Interviewer: The target is a ribosome-associated protein, or possibly one domain of it: MHDIEIRDDMIRLGQLLKLAGIAEDGAHAKDLLDAGEVAVNGEPEHRRGRQVHPGDHVTVGREEIRVTSR

The starting binder is a nanobody of 126 residues: AVQLQASGGGFVQPGGSLRLSCAASGFTFRIYRMGWFRQAPGKEREFVSAINYSGSKTYYADSVKGRFTISRDNSKNTVYLQMNSLRAEDTATYYCARGLFFRRPRGPTEEDYYVWGQGTQVTVSS

The predicted pose of the binder on its target:
């Protein structure tokens, strides 16, 4: 479980993956999403623009990210 | 079935060379970071080398810098370790591993990898 604190009331999923150090760049984030490696709150997600809010859980493979607020 | 199959080990004299291969199957290889680790009898497993998803960044343990080269071919789902100027202390079982992300700026550690291949034995002796 990795907590990722965000400053605003949301972050786009592609940006979250980069912030967490999972994706190295936008193309890598797109490839991860296209490959079906990412779920938001247990549901597969393929869109880089998916909005993610404090309290949401994002999984990538066996890694879990909890999004938190300041 | 996610699988990593390491091969290319063998017996070699000091100063010699070997090339290890790790063939991957059952997953989208090009999006994962890959690494090589080794373990000698009676010692803890140690980091050898790692490569990012595209092959544009490589990492080496100090003990192998300048002698070992990691590479990957995403069209063949394979990562390689070219080992030159081998020494007796390089004797170990070598494992390839798949990881997803590196949280640490110092480079990858064993805890960043969660899928492991079977090892291939490298023996360097006169």
């Amino acid at each position: 479980m990795h907590d990722i604190e965000i400053r605003d009331d949301m972050i786009r999923l592609g940006q979250l993956l980069k912030l967490a150090g999972i994706a190295e760049d936008g193309a890598h984030a797109k490839d991860l999403l296209d490959a079906g490696e990412v779920a938001v709150n247990g549901e597969p997600e393929h869109r880089r623009g998916r909005q993610v809010h404090p309290g949401d859980h994002v999984t990538v493979g066996r890694e879990e990210i909890r999004v938190t607020s300041r | 079935a996610v699988q990593l199959q390491a091969s290319g080990g063998g017996f070699v004299q000091p100063g010699g060379s070997l090339r290890l291969s790790c063939a991957a199957s059952g997953f989208t290889f090009r999006i994962y970071r890959m690494g090589w680790f080794r373990q000698a009898p009676g010692k803890e497993r140690e980091f050898v080398s790692a490569i990012n998803y595209s092959g544009s960044k490589t990492y080496y343990a100090d003990s192998v810098k300048g002698r070992f080269t990691i590479s990957r071919d995403n069209s063949k789902n394979t990562v390689y370790l070219q080992m030159n100027s081998l020494r007796a202390e390089d004797t170990a079982t070598y494992y390839c591993a798949r990881g997803l992300f590196f949280r640490r700026p110092r480079g990858p550690t064993e805890e960043d990898y969660y899928v492991w291949g079977q090892g291939t034995q490298v023996t360097v002796s006169s």

Numbering each chain sequentially, without an antibody scheme, where do they meet?

Designer: On a rather acidic surface. The binder's CDR1 lies against the target's helical His28, Asp31, Leu32 and Ala35, and nearby Glu37. CDR2 meets the target's Glu24 and Asp25 in a loop, while CDR3 reaches its Ile22, Val60, His2 and Glu63. Every structure and change in binding here is a computed prediction, not a measurement.

Interviewer: Can I order Asn52→Ser with Tyr53→Phe, in the binder's CDR2, without worrying about losing binding?

Designer: No, binding is predicted to drop. Serine scarcely reaches the target's Glu24, to which Asn52 hydrogen bonds. Phenylalanine still rests against target Glu24 and His28 but lacks the hydroxyl that bonds to Asp25. Either loss could matter, and the starting sequence remains the working design.

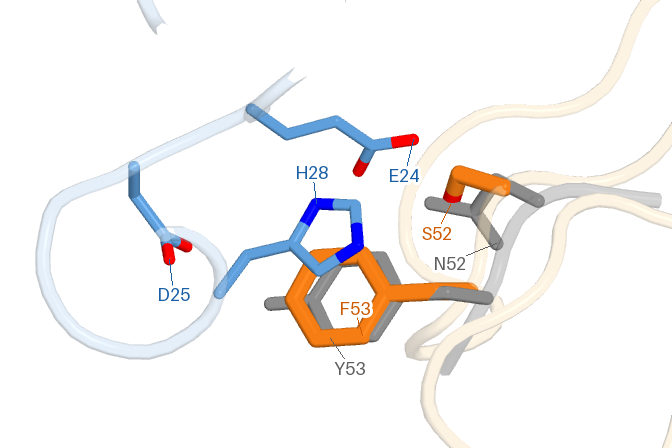
Asn52→Ser and Tyr53→Phe beside target Glu24, Asp25 and His28, with old side chains gray, new ones orange and target residues blue. The close-ups each come from a single predicted structure, whose polar contacts are dashed; the text goes by what most predictions agree on, which may be fewer bonds.

Interviewer: Is it true that Ile31→Gln, in CDR1, would leave binding unaffected?

Designer: No, predicted binding falls sharply. Ile31 nestles against target Asp31, Leu32 and Glu37, and its backbone bonds to His28. The mutant has no reliable placement, so I can only infer that this spot prefers a nonpolar side chain.

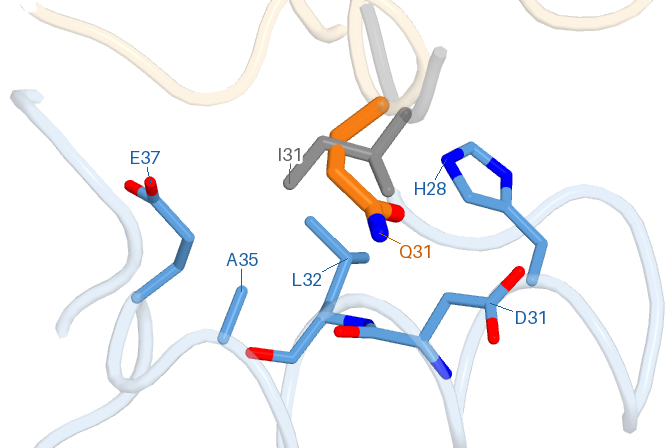
Ile31→Gln among target His28, Asp31, Leu32, Ala35 and Glu37.

Interviewer: What consequence does Tyr114→Phe, in CDR3, have for binding?

Designer: Essentially none is predicted. Either ring lies against the target's Arg62, suggesting that the hydroxyl is dispensable. The working design keeps tyrosine.

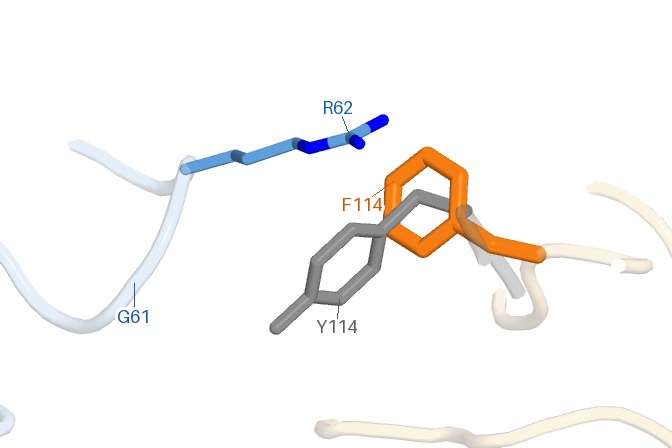
Tyr114→Phe near target Gly61 and Arg62.

Interviewer: Can I order Phe102→Leu, also in CDR3, without losing binding?

Designer: Yes, binding is expected to hold steady. Both side chains only graze the target's Gly21, so there seems little to lose in this pose. The substitution isn't kept.

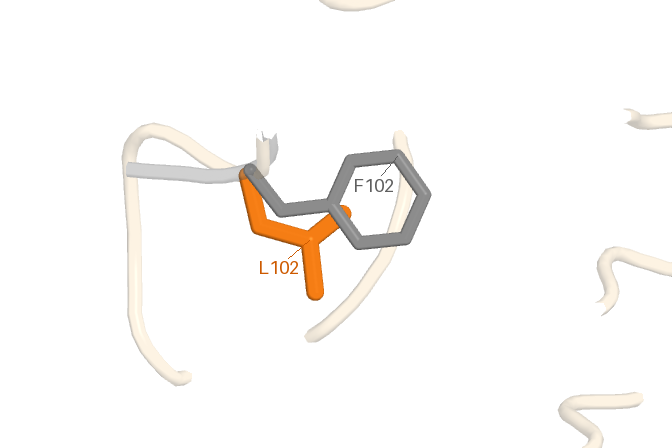
Phe102→Leu, with no target residue close enough to be drawn.

Interviewer: Would Arg33→Tyr in CDR1 with Arg103→Tyr in CDR3 leave binding unaffected?

Designer: No, modelled binding drops. Tyr33 hydrogen bonds to target Glu24, but gives up arginine's salt bridge there and its bond to the Ile22 backbone. Position 103 trades target His2 for a backbone bond with Ala20, and the binder's Phe102 takes over contacts from Phe101. I can't single out either substitution.

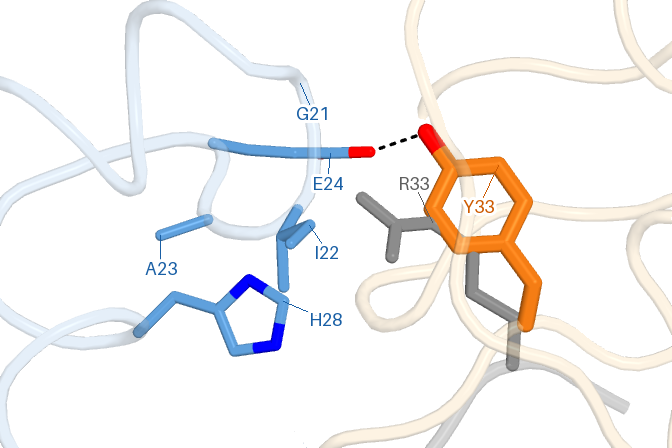
Arg33→Tyr near target Ile22, Glu24 and His28.

Interviewer: What do Ile31→Arg and, in CDR3, Leu100→Trp do to binding?

Designer: It is predicted to become much weaker, with no dependable pose. Leu100 normally sits against the target's hydrophobic Ile22 and Val60, and Ile31 against its Leu32. The larger replacements may not fit, though their effects can't be separated.

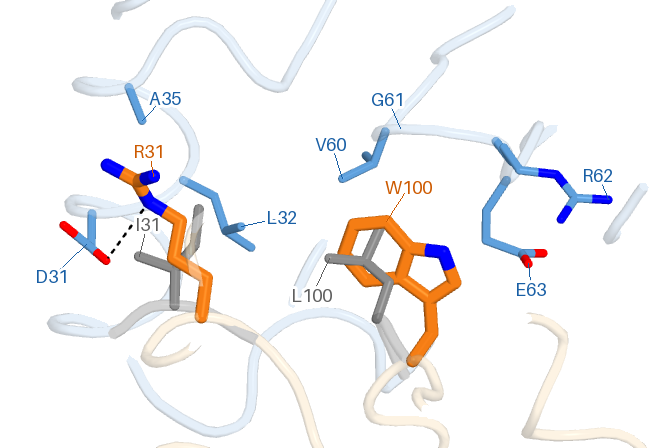
Ile31→Arg and Leu100→Trp with target Asp31, Leu32, Val60 and Glu63.

Interviewer: Can I safely order Arg33→Lys with Phe101→His?

Designer: Yes, computed binding stays about level, although neither is carried forward. Lys33 makes no lasting contact, and His101 keeps only target Gly21. The binder's Phe102 picks up target His2, Ile22 and Glu63, which may compensate. The Arg33 salt bridge is apparently not essential.

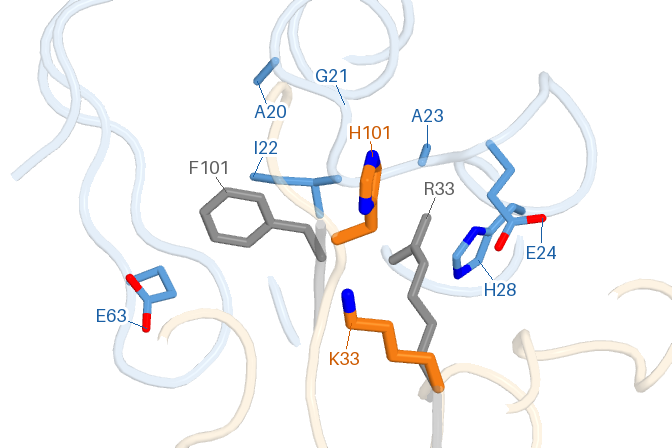
Arg33→Lys and Phe101→His with target Gly21, Ile22, Glu24 and Glu63.

Interviewer: Is it true that Thr28→Pro with Arg30→Tyr, in CDR1, would leave binding unaffected?

Designer: No, binding is predicted to rise, and this becomes the working design. Proline keeps threonine's contact with target Ala35 and adds Glu37. Tyr30 gives up a salt bridge to target Asp31 and only brushes the helix. Elsewhere, CDR3 gains contacts with target Gly21 and Glu63, while the binder's Tyr53 loses its bond to Asp25. Proline may stiffen the loop usefully, but the gain belongs to the pair.

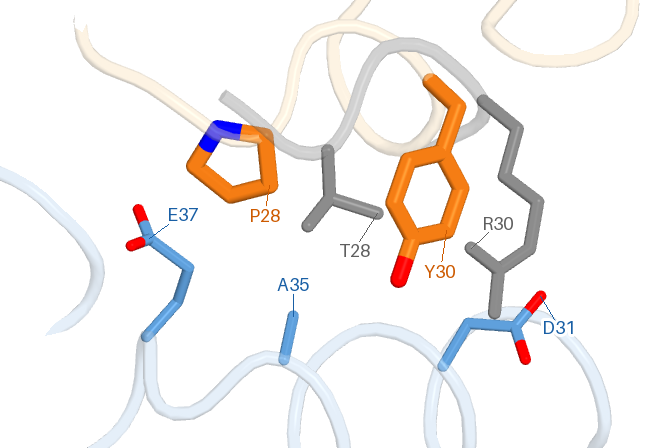
Thr28→Pro and Arg30→Tyr beside target Asp31, Ala35 and Glu37.

Interviewer: What consequence does Tyr53→Asn have?

Designer: Predicted binding becomes weaker. Asparagine still touches target His28 but no longer lies against Glu24. The working design already lacks the bond to target Asp25, so the ring's broad surface probably matters in itself.

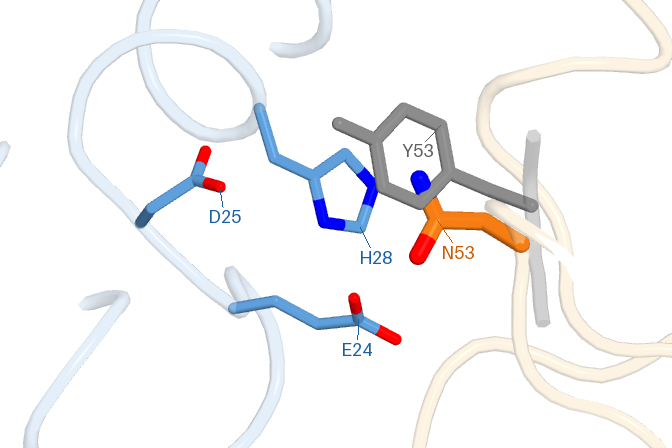
Tyr53→Asn beside target Glu24, Asp25 and His28.

Interviewer: Can I order Asn52→Gln with Phe102→Ile without worrying?

Designer: No, binding is expected to drop. The longer glutamine touches target Glu24 without asparagine's hydrogen bond, and the binder's Arg33 loses its salt bridge there. Ile102 loses the backbone bond with target Gly21. New bonds from the binder's Tyr53 and Ser54 apparently don't make up for this.

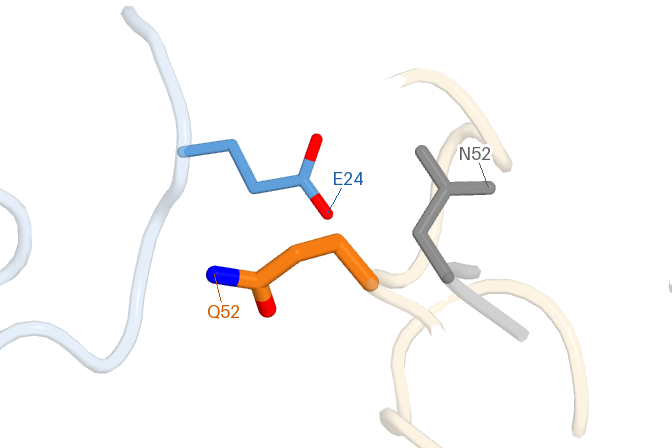
Asn52→Gln beside target Glu24.

Interviewer: Would Tyr32→Lys, in CDR1, with Phe101→Val leave binding as it is?

Designer: No, a large drop is predicted, and the mutant can't be placed with confidence. Tyr32 normally rests on and hydrogen bonds to target Glu37, while Phe101 covers target His2, Ile22 and Glu63. Removing both rings may loosen both loops at once.

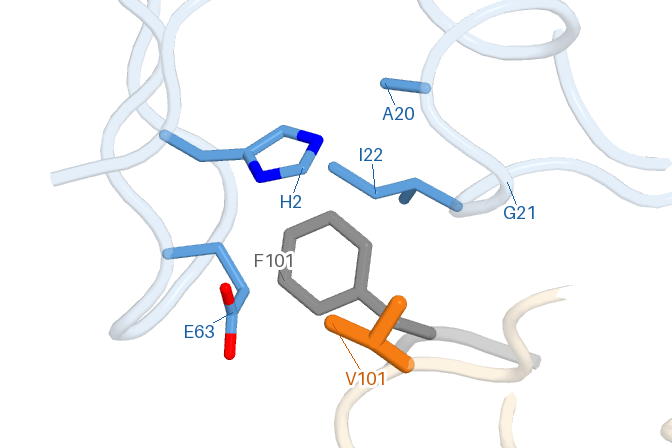
Phe101→Val near target His2, Ile22 and Glu63.

Interviewer: How does Arg33→Asp affect binding?

Designer: Modelled binding weakens, and the pose shifts. A negative charge now sits near the target's Glu24, where arginine forms a salt bridge. Since the earlier lysine mutant tolerates losing that bridge, repulsion is the likelier explanation.

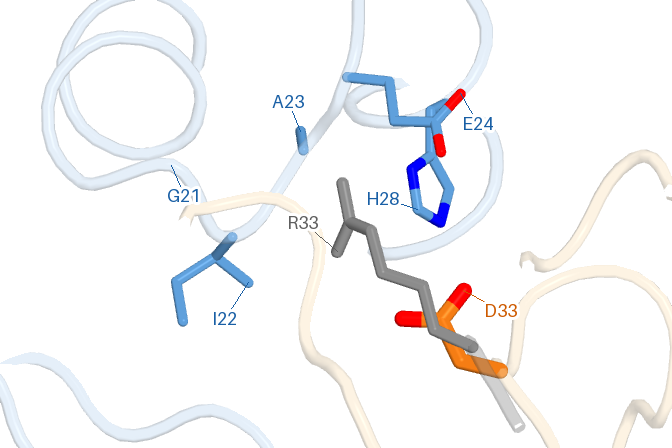
Arg33→Asp near target Ile22, Glu24 and His28.

Interviewer: Can I order Pro28→Leu with Tyr32→Arg and keep binding?

Designer: No, the prediction is weaker binding. Leucine only skims target Ala35 and Glu37, where proline sits closely. Arg32 loses tyrosine's hold on Glu37 and hardly reaches target Glu63, while the binder's Leu100 leaves Ile22 and Val60. Positive charge alone seems insufficient, even on an acidic surface.

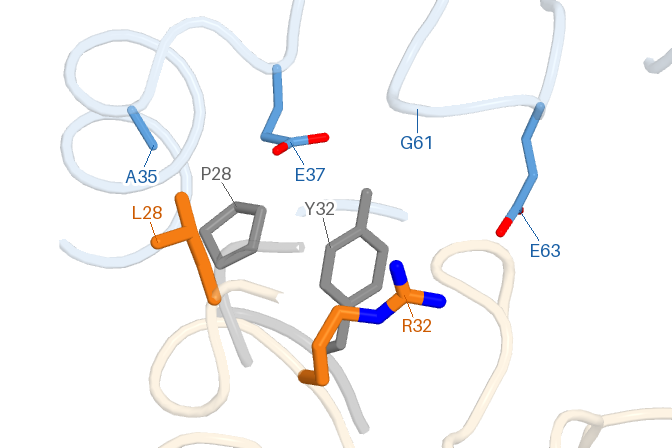
Pro28→Leu and Tyr32→Arg with target Ala35, Glu37 and Glu63.

Interviewer: Is it true that Ile31→Asn would make no difference?

Designer: No, computed binding falls steeply, leaving no trustworthy pose. Asparagine is close to isoleucine in size, so excess bulk is an unlikely cause. As with glutamine and arginine, I suspect the loss of a nonpolar fit against target Leu32 and its neighbours.

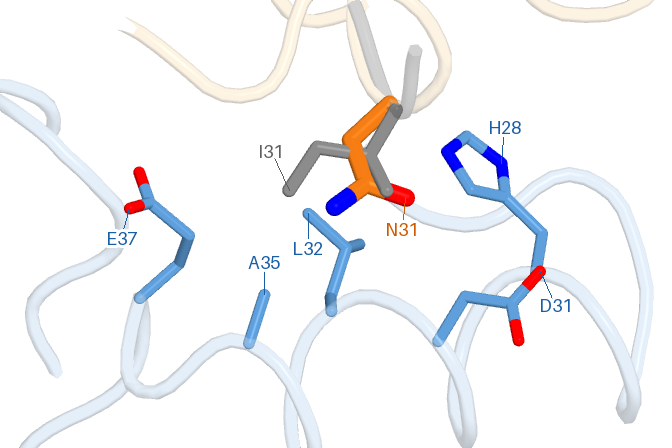
Ile31→Asn among target His28, Asp31, Leu32, Ala35 and Glu37.

Interviewer: What consequence do Phe101→Lys and Arg103→Thr have?

Designer: Predicted binding is about unchanged, and neither is kept. Lys101 stays against target Glu63 but lets go of His2 and Ile22, so the ring seems replaceable. Position 103 has no persistent contact before or after.

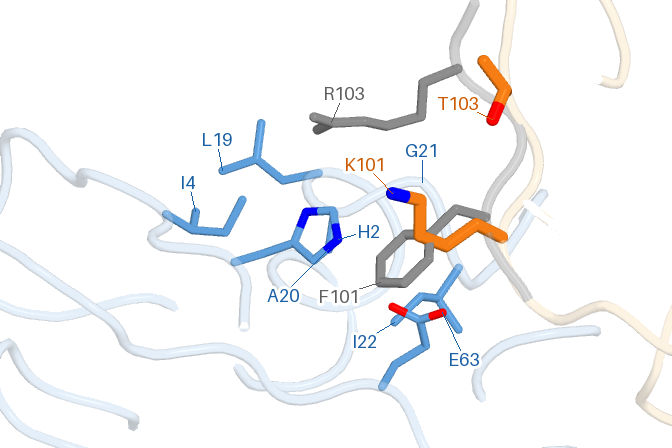
Phe101→Lys and Arg103→Thr near target His2, Ile22 and Glu63.

Interviewer: Can I order Phe101→Arg with Tyr113→Asp, both in CDR3, without losing binding?

Designer: Yes, binding is predicted to improve, and both join the working design. Arg101 keeps contact with target His2 and Ile22, adding a hydrogen bond to His2 and a salt bridge with Glu63. Asp113 replaces a residue with no stable contact and puts a like charge near that same glutamate. Arginine thus looks the likelier contributor, but no mutant isolates it.

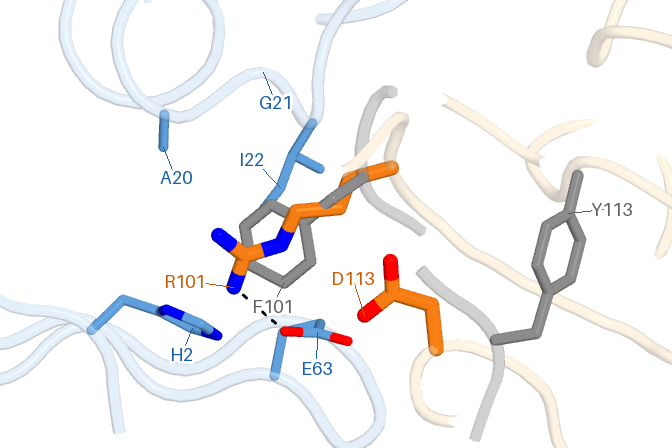
Phe101→Arg and Tyr113→Asp with target His2, Ile22 and Glu63.

Interviewer: Would Gly99→Ala, in CDR3, leave binding unaffected?

Designer: No, predicted binding rises, and the working design takes the alanine. Neither residue makes lasting contact with the target, but the pose shifts. The binder's Tyr53 gains contact with target Asp25 and the His28 backbone, and Arg101 settles against Glu63. Meanwhile, the binder's Tyr32 loses its bond to Glu37, and Leu100 leaves Ile22 and Val60. Alanine may restrict the loop's flexibility; the contacts alone don't explain the gain.

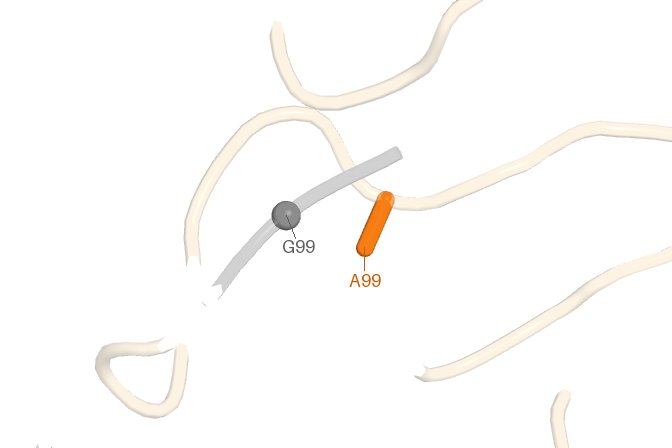
Gly99→Ala, with no target residue close enough to be drawn.

Interviewer: Which design is best overall?

Designer: The one carrying Thr28→Pro, Arg30→Tyr, Gly99→Ala, Phe101→Arg and Tyr113→Asp. It is predicted to bind far better than the start, with moderate confidence in its modelled interface. Its sequence is: AVQLQASGGGFVQPGGSLRLSCAASGFPFYIYRMGWFRQAPGKEREFVSAINYSGSKTYYADSVKGRFTISRDNSKNTVYLQMNSLRAEDTATYYCARALRFRRPRGPTEEDDYVWGQGTQVTVSS

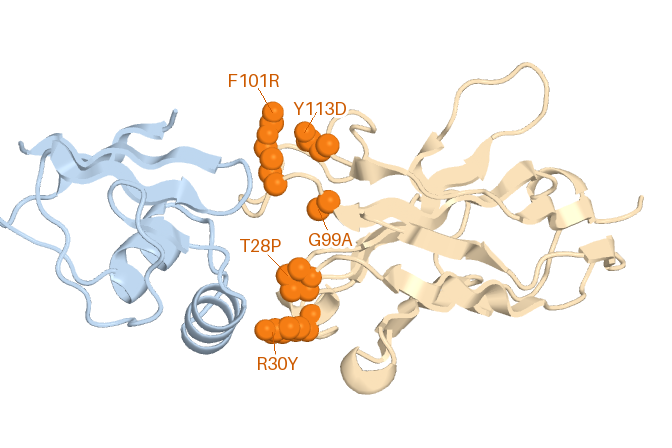
The whole final complex, with the target pale blue, the binder pale orange and side chains that differ from the start as orange spheres.

Interviewer: So what does this target want from a binder?

Designer: The predictions favor nonpolar Ile31 against the target's helix around Leu32, supported by the binder's Pro28 and Tyr30 as a pair. In CDR2 they favor a short amide, Asn52, bonding to target Glu24, and an aromatic Tyr53 spanning target Glu24, Asp25 and His28.

In CDR3 they favor alanine over glycine at 99, and Arg101, introduced with Asp113, beside target Glu63. In the final pose the binder's Phe102 covers the target's hydrophobic Ile22, Leu32 and Val60, and Arg103 engages His2, Ile22 and Glu63, so earlier tolerance at those binder positions may no longer hold.

They disfavor polar or charged residues at binder position 31, an acid at 33 near target Glu24, and trading the ring at 53 for a small amide. Replacing Asn52 or putting a basic residue at 32 also looks unfavorable, although that evidence comes only from paired substitutions.